# Reading an Antibody Interface, Mutant by Mutant

The surface our antibody Fv covers belongs to a DUF5611 domain-containing protein from Thermoplasmatales, and it spans a protruding stretch of loop with neighboring helix and strand. Every structure here is modeled, so each effect on binding is a prediction.

Target: MVRDYPVKRNFKTDLETLLSKCRTYDPEANARDGHIFMSVPGLKRIEIYAEGKKIFVTTETDTGYREPEKTVKIYNALIEDLTGYSAKERKKMLTK

Starting design: VH: EVKLVESGGGLVQPGGSLRLSCATSGFTFSNYHMAWVRQPPGKALEWLAFIRNSGNGYTTDYSASVKGRFTISRDNSQSILYLQMNTLRAEDSATYYCARLLTSVNKESYWGQGTLVTVSA VL: QVLMTQTPLSLPVSLGDQASISCRSSQSLQFLEFDDFLEWYLQKPGQSPKLLIYKAINRASGVPDRFSGSGSGTDFTLKISRVEAEDLGVYYCFQTLYPESTFGGGTKLEIK

Structure prediction before any mutation:
Amino acid sequence: MVRDYPVKRNFKTDLETLLSKCRTYDPEANARDGHIFMSVPGLKRIEIYAEGKKIFVTTETDTGYREPEKTVKIYNALIEDLTGYSAKERKKMLTK
Amino acid sequence: EVKLVESGGGLVQPGGSLRLSCATSGFTFSNYHMAWVRQPPGKALEWLAFIRNSGNGYTTDYSASVKGRFTISRDNSQSILYLQMNTLRAEDSATYYCARLLTSVNKESYWGQGTLVTVSA
Amino acid sequence: QVLMTQTPLSLPVSLGDQASISCRSSQSLQFLEFDDFLEWYLQKPGQSPKLLIYKAINRASGVPDRFSGSGSGTDFTLKISRVEAEDLGVYYCFQTLYPESTFGGGTKLEIK
């Protein structure tokens, strides 16, 4: 399932900027055909691309890891670094 | 065709030991997390233990009800899952199932037919 | 340990009725805002359990579309739109998000 996240006005969405940020979480993060591929503990595969002022993210869960609070913390930090919005701010955008 | 066949159940006295086996075929065994689940007669299913796949280093977790008494293990060369049961109690009397757990890419769960363990004086 | 509570314990129905089974977990089963690690199983009399629903809402292979899962977080529901004789048995919810996996206590679907 692909999820989309809005990006703050002052945040850049070019591939080099996104990839540089992703590499602080996975030094082996790489890009192919405009999409970033990476992993973190608990997520075997994360695929990220930008279109306009949104990023699009697909994940594959590592079902054996089973430390969900640790994975969620890492994932939320990653998305905040890419978009400028915290998980709490993103939740507020969906409710009203 | 995926097959899971449990064996090794039987009658055992309290305090005794028993080793269950689950012979597997039809899939690449080392790629899957495997579990043991039991069901006392007329009662609910109870998860007991699982052992992770090769990508997760074959590590294990146990329910509190059996931790310290039961050991899950796997022979990846023969595709056999084991459950070593020590210090058996009357409340361990149940049908024991082995199961192949879901992965992120495989959306099917497979269970054996079960093997009956009866702990009675 | 995550406690899984199913209601009702017994659900008598007539064939063709709609049936609804509830499962509540003591901790959220939601992962990354879009996956709930909740499975539904059916155990027919004398048989091993069979998977019906995975990730709370997705039907397993070969499962009829009269079965549907819903809910998120801590509250989950399995619905059967028109009960058939082959649907009778005991239904279990099961979580796999945490190191200790846990089953609910079961719901027996039986004829009135």

Numbering is sequential along each chain. Each mutant is built on and compared with the incumbent, the best design so far.

## Mutant 1

Problem: Heavy-chain S104, in CDR-H3, grazes target E60, T61 and T63. What does S104→V do?

Solution: The mutant is predicted to bind much more weakly, with no reliable pose. Perhaps this polar spot suits a hydroxyl better than a purely hydrophobic group.

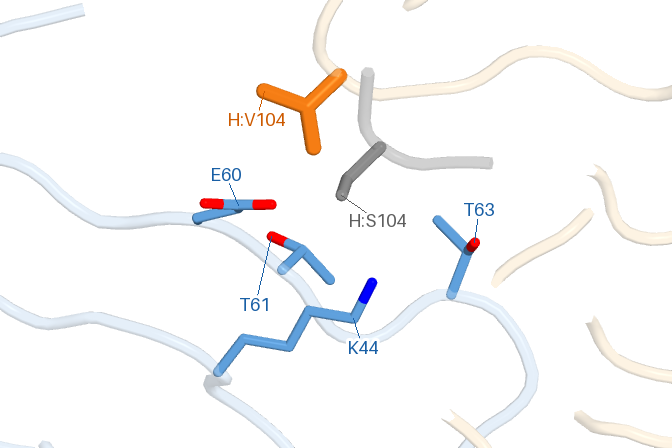
Heavy-chain S104→V near target E60, T61 and T63, with the old side chain gray, the new orange and the target blue. In every panel, a dashed line is a polar contact in that particular model; the text counts only contacts that most of the models share.

## Mutant 2

Problem: Heavy-chain F50 and light-chain P99 pack against target R66, light-chain T96 hydrogen-bonds to it through the backbone, and heavy-chain S104 lies near target T61. What about heavy-chain F50→E/S104→E with light-chain T96→Q/P99→E?

Solution: The set is expected to reduce affinity sharply, and its placement is uncertain. Acids may not replace rings around the arginine, but no single mutation can be blamed.

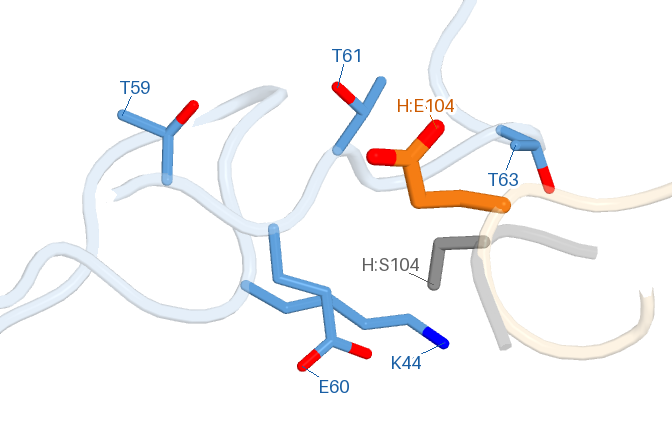
Heavy-chain S104→E, laid onto the incumbent's pose, near target K44, E60 and T63.

## Mutant 3

Problem: Light-chain L32, in CDR-L1, rests against target L43 and Y75. How does L32→W fare?

Solution: It is predicted to bind far more weakly. No convincing complex emerges, possibly because the indole is too bulky for leucine's niche.

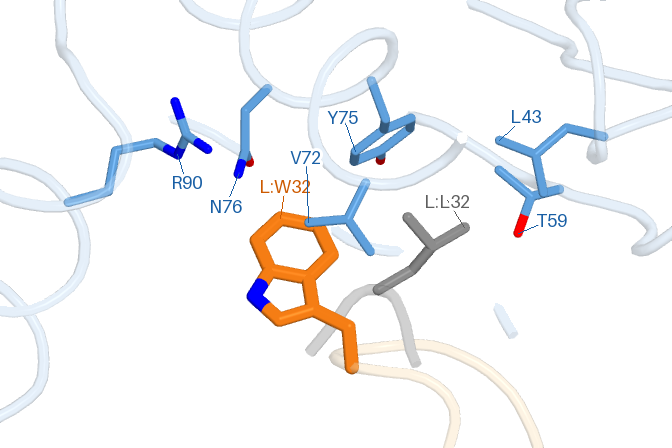
Light-chain L32→W among target L43, V72 and Y75.

## Mutant 4

Problem: Light-chain S101, in CDR-L3, hydrogen-bonds to target R66. What follows from S101→N?

Solution: We expect greatly reduced affinity, and the docking becomes doubtful. Asparagine can accept hydrogen bonds too, so serine's small size probably matters.

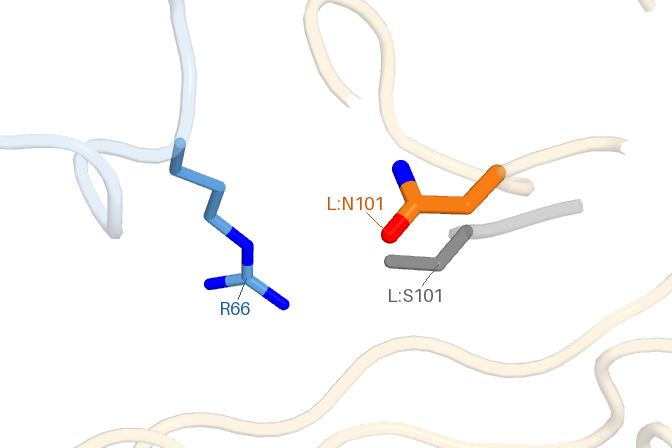
Light-chain S101→N beside target R66.

## Mutant 5

Problem: Light-chain F37, in CDR-L1, brushes target T61. What happens with F37→L?

Solution: The mutant is predicted to bind much more weakly. Leucine still brushes T61, but heavy-chain H33 trades its hydrogen bonds to target T63 and G64 for one to D62. The ring may support the interface indirectly.

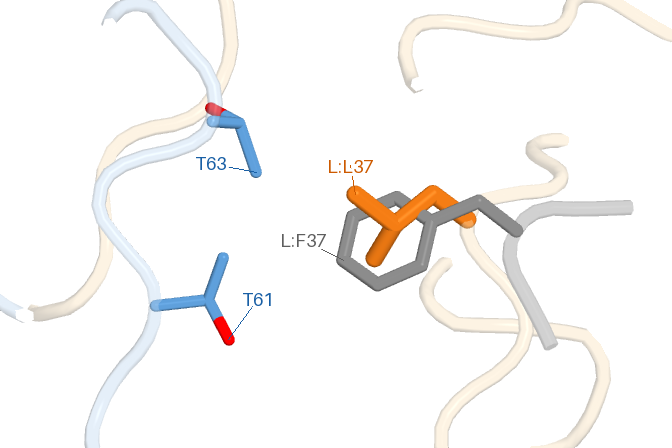
Light-chain F37→L near target T61 and T63.

## Mutant 6

Problem: Heavy-chain N56 hydrogen-bonds to target D62 and packs on G64, heavy-chain L102 and S104 skim target T63, and light-chain P99 meets target R66. What of heavy-chain N56→T/L102→N/S104→R with light-chain P99→E?

Solution: Together they are expected to reduce affinity severely. Without a trustworthy pose, we cannot say which change does the damage.

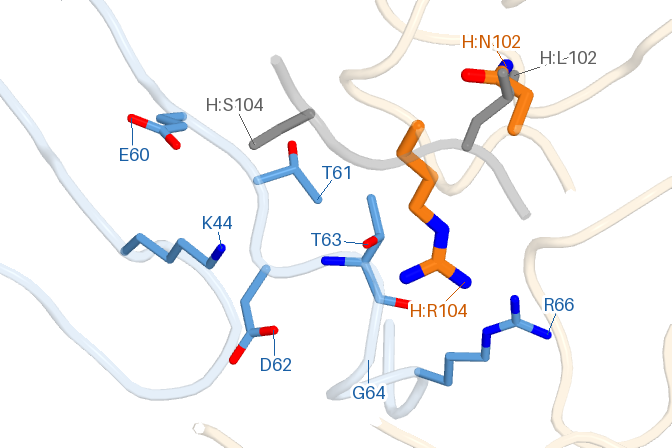
Heavy-chain L102→N/S104→R, laid onto the incumbent's pose, near target E60, T61 and T63.

## Mutant 7

Problem: Heavy-chain L101, in CDR-H3, makes glancing contact with target R66. What does L101→E bring?

Solution: This mutant is predicted to bind more tightly and becomes the incumbent. The glutamate only grazes target T63, with no salt bridge to R66. Heavy-chain T103 and V105 now pack against T63, suggesting that the loop settles better, although light-chain F31 loses target T61.

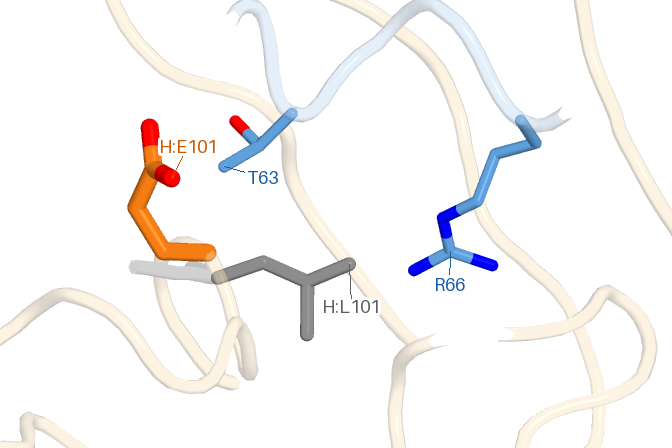
Heavy-chain L101→E near target T63 and R66.

## Mutant 8

Problem: Heavy-chain H33, in CDR-H1, packs against target T63 and hydrogen-bonds to it and to the G64 backbone. How does H33→K compare?

Solution: Lysine is expected to reduce affinity greatly, and the binder finds no dependable position. A flexible chain probably cannot reproduce the ring's combination of packing and directed bonds.

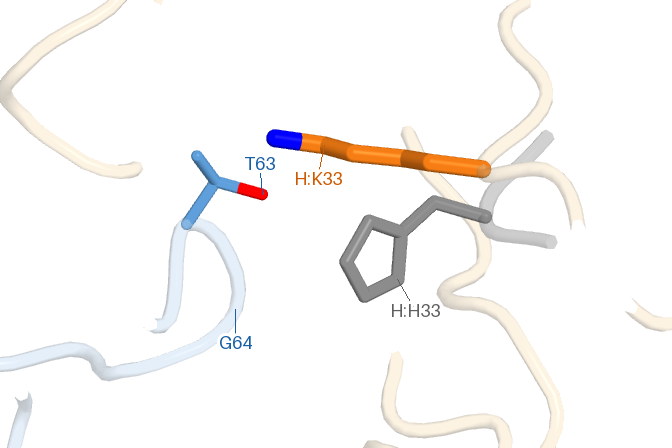
Heavy-chain H33→K beside target T63 and G64.

## Mutant 9

Problem: Light-chain T96, in CDR-L3, now touches target R66 only lightly. What is the effect of T96→S?

Solution: Predicted affinity is essentially unchanged, so the incumbent stays. Serine keeps the light contact, suggesting that the methyl group adds little.

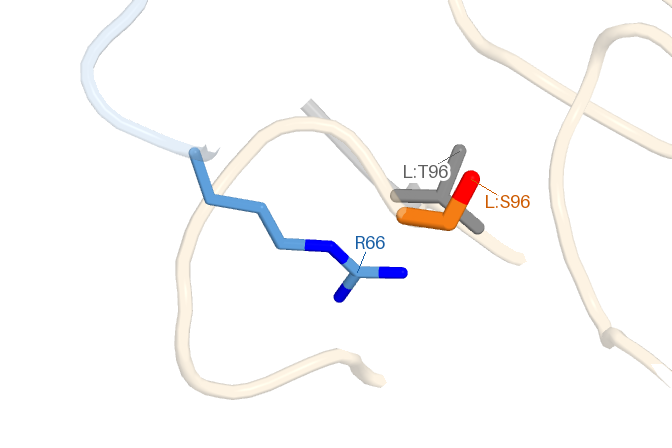
Light-chain T96→S beside target R66.

## Mutant 10

Problem: Heavy-chain L102 skims target R66, while light-chain F37, L97 and P99 pack against target T61, P68 and R66, respectively. What about heavy-chain L102→F with light-chain F37→L/L97→F/P99→R?

Solution: The combination is predicted to bind more weakly. Light-chain R99 gains a salt bridge to target E67, but the pose shifts and heavy-chain H33 loses its bonds to target T63 and G64. That echoes F37→L alone, though the other mutations may contribute.

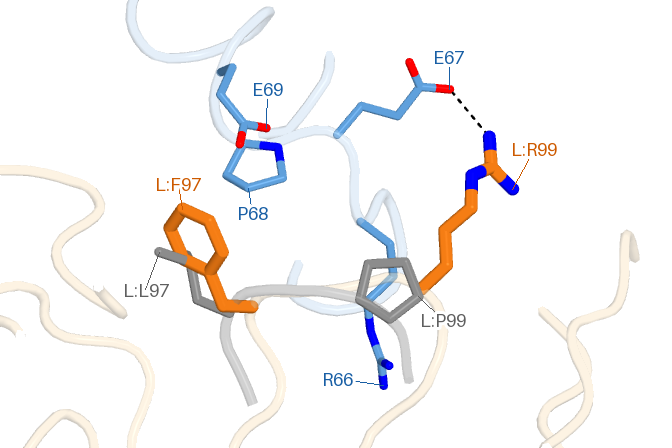
Light-chain L97→F/P99→R near target R66, E67 and P68.

## Mutant 11

Problem: Light-chain L32 now nestles among target R3, L43, V72 and Y75. What does L32→Q do?

Solution: A steep reduction in affinity is expected, and the modeled complex is unreliable. A polar amide presumably suits this largely hydrophobic patch poorly.

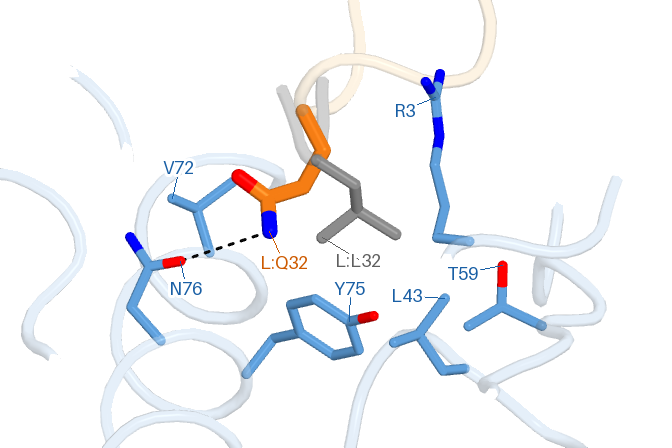
Light-chain L32→Q among target R3, L43, V72 and Y75.

## Mutant 12

Problem: Heavy-chain H33 holds target T63 and G64. Light-chain F31 covers target L43, P68, T71 and V72, while light-chain D35 pairs with target R3 and T96 grazes target R66. What follows from heavy-chain H33→Q with light-chain F31→E/D35→N/T96→W?

Solution: The mutant is predicted to bind far more weakly, with no settled pose. Losing a salt bridge or putting charge on a hydrophobic surface could each hurt, but the effects are inseparable.

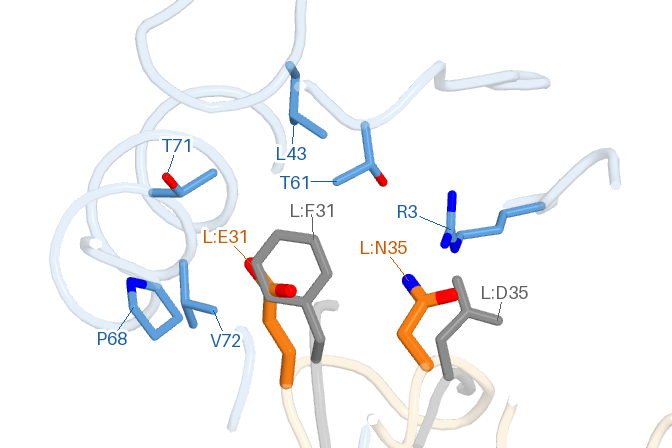
Light-chain F31→E/D35→N, laid onto the incumbent's pose, near target R3, L43 and P68.

## Mutant 13

Problem: Heavy-chain N106 has no lasting target contact. Light-chain F31 covers target L43, P68, T71 and V72, light-chain E33 forms a salt bridge with target R90, and light-chain F34 packs against target R3 and L94. What of heavy-chain N106→R with light-chain F31→L/E33→P/F34→G?

Solution: The set is expected to enhance affinity, giving a new incumbent. Light-chain L31 keeps target P68 and T71, the P33 backbone hydrogen-bonds to target R3, and G34 grazes target M1. Heavy-chain R106 makes no steady contact. Proline and glycine may reshape CDR-L1 favorably despite the lost contacts, but no mutation earns individual credit.

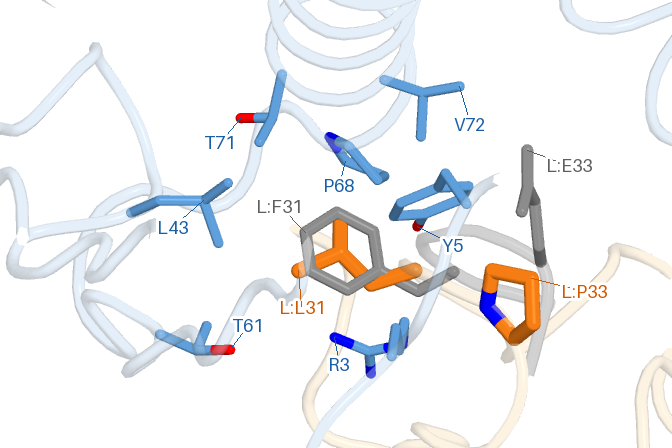
Light-chain F31→L/E33→P near target R3, P68 and T71.

## Mutant 14

Problem: Heavy-chain S104 now lacks any steady target contact. How does S104→T fare?

Solution: It is predicted to bind about as tightly, and the incumbent remains. Threonine also stays clear of the target. Its hydroxyl may explain why it is tolerated where valine was not, though the surrounding design has changed too.

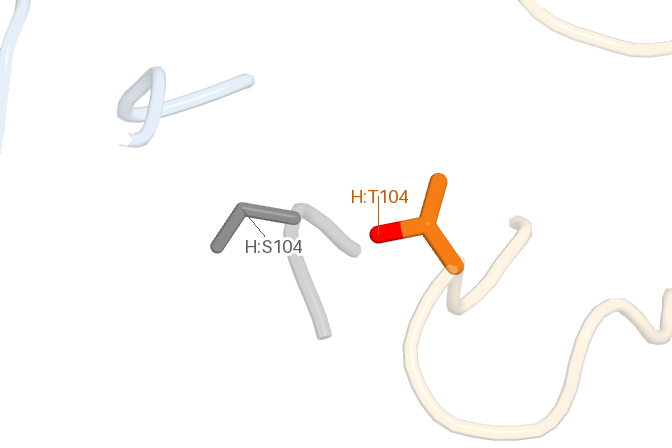
Heavy-chain S104→T, with the old binder laid onto the new pose and no target residue close enough to draw.

## Mutant 15

Problem: Heavy-chain N56 contacts target D62 and G64, while heavy-chain L102 has no regular partner. Light-chain L32 packs against target R3, L43, T59 and Y75, and light-chain Y98 engages target R66 and P68. What about heavy-chain N56→L/L102→S with light-chain L32→H/Y98→W?

Solution: These are expected to reduce affinity markedly. Light-chain H32 gains hydrogen bonds to target R3 and T59 but abandons L43 and Y75. Heavy-chain S102 gains a backbone bond to target T63, while heavy-chain L56 and light-chain W98 lose the bonds to target D62 and R66. The losses apparently outweigh the gains.

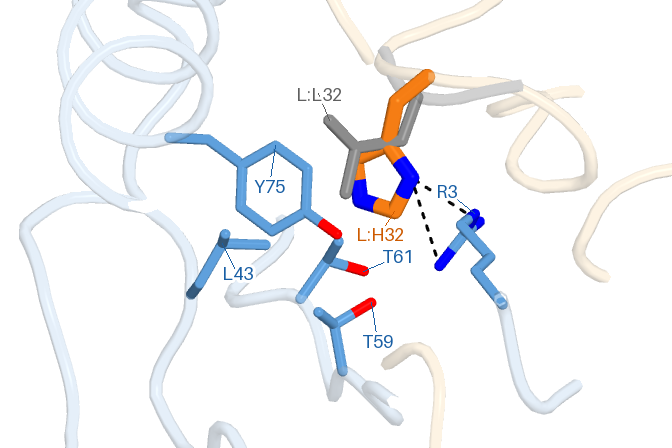
Light-chain L32→H among target R3, L43, T59 and Y75.

## Mutant 16

Problem: Light-chain S101 still hydrogen-bonds to target R66. What happens with S101→M?

Solution: The mutant is predicted to bind more weakly. Methionine merely grazes R66, which now pairs with heavy-chain D61 but also approaches the like-charged heavy-chain R52. Serine probably helps hold the target's arginine in place.

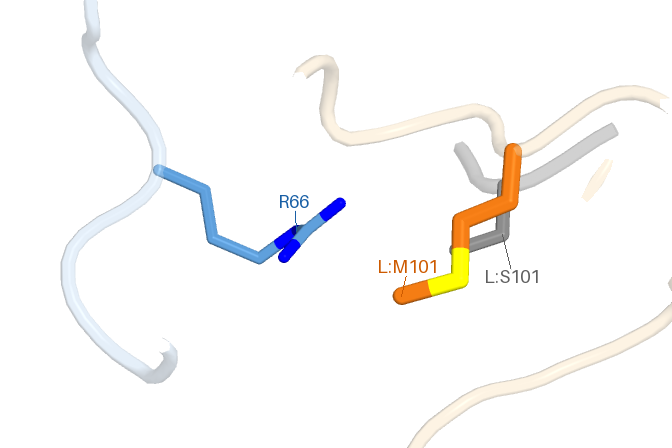
Light-chain S101→M beside target R66.

## What the target wants

The best design is mutant 13, carrying heavy-chain L101→E/N106→R and light-chain F31→L/E33→P/F34→G. It is predicted to bind much more tightly than the starting design, with a confidently modeled interface.

Final design: VH: EVKLVESGGGLVQPGGSLRLSCATSGFTFSNYHMAWVRQPPGKALEWLAFIRNSGNGYTTDYSASVKGRFTISRDNSQSILYLQMNTLRAEDSATYYCARELTSVRKESYWGQGTLVTVSA VL: QVLMTQTPLSLPVSLGDQASISCRSSQSLQLLPGDDFLEWYLQKPGQSPKLLIYKAINRASGVPDRFSGSGSGTDFTLKISRVEAEDLGVYYCFQTLYPESTFGGGTKLEIK

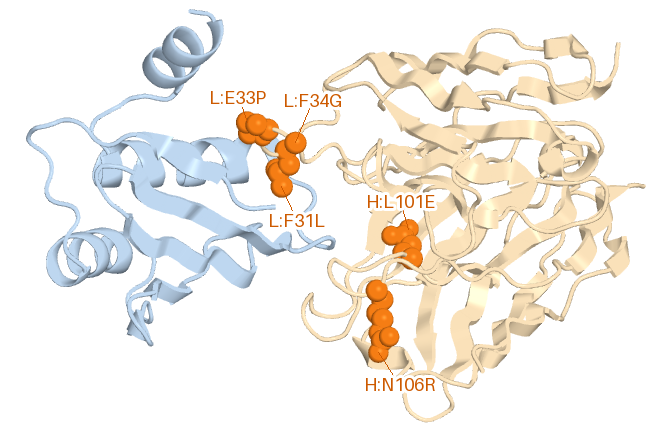
The final complex, target pale blue and binder pale orange, with mutated side chains as orange spheres.

Along the target's D62–G64 loop, the predictions favor precise polar partners: heavy-chain H33, R52 and N56. Target R66 is enclosed by the rings of heavy-chain F50 and light-chain P99, backbone bonds from light-chain T96 and Y98, and the small hydroxyl side chain of light-chain S101.

On the hydrophobic side, they favor leucine at light-chain 32 against target L43 and Y75, and nonpolar cover for target P68 from light-chain L31, L97 and Y98. They also favor keeping aromatic light-chain F37 by target T61, and glutamate at heavy-chain 101.

The predictions argue against bulky or polar replacements for light-chain L32, longer side chains at light-chain 101, lysine at heavy-chain 33, and gaining new bonds at the expense of the established ones to target T63 and R66.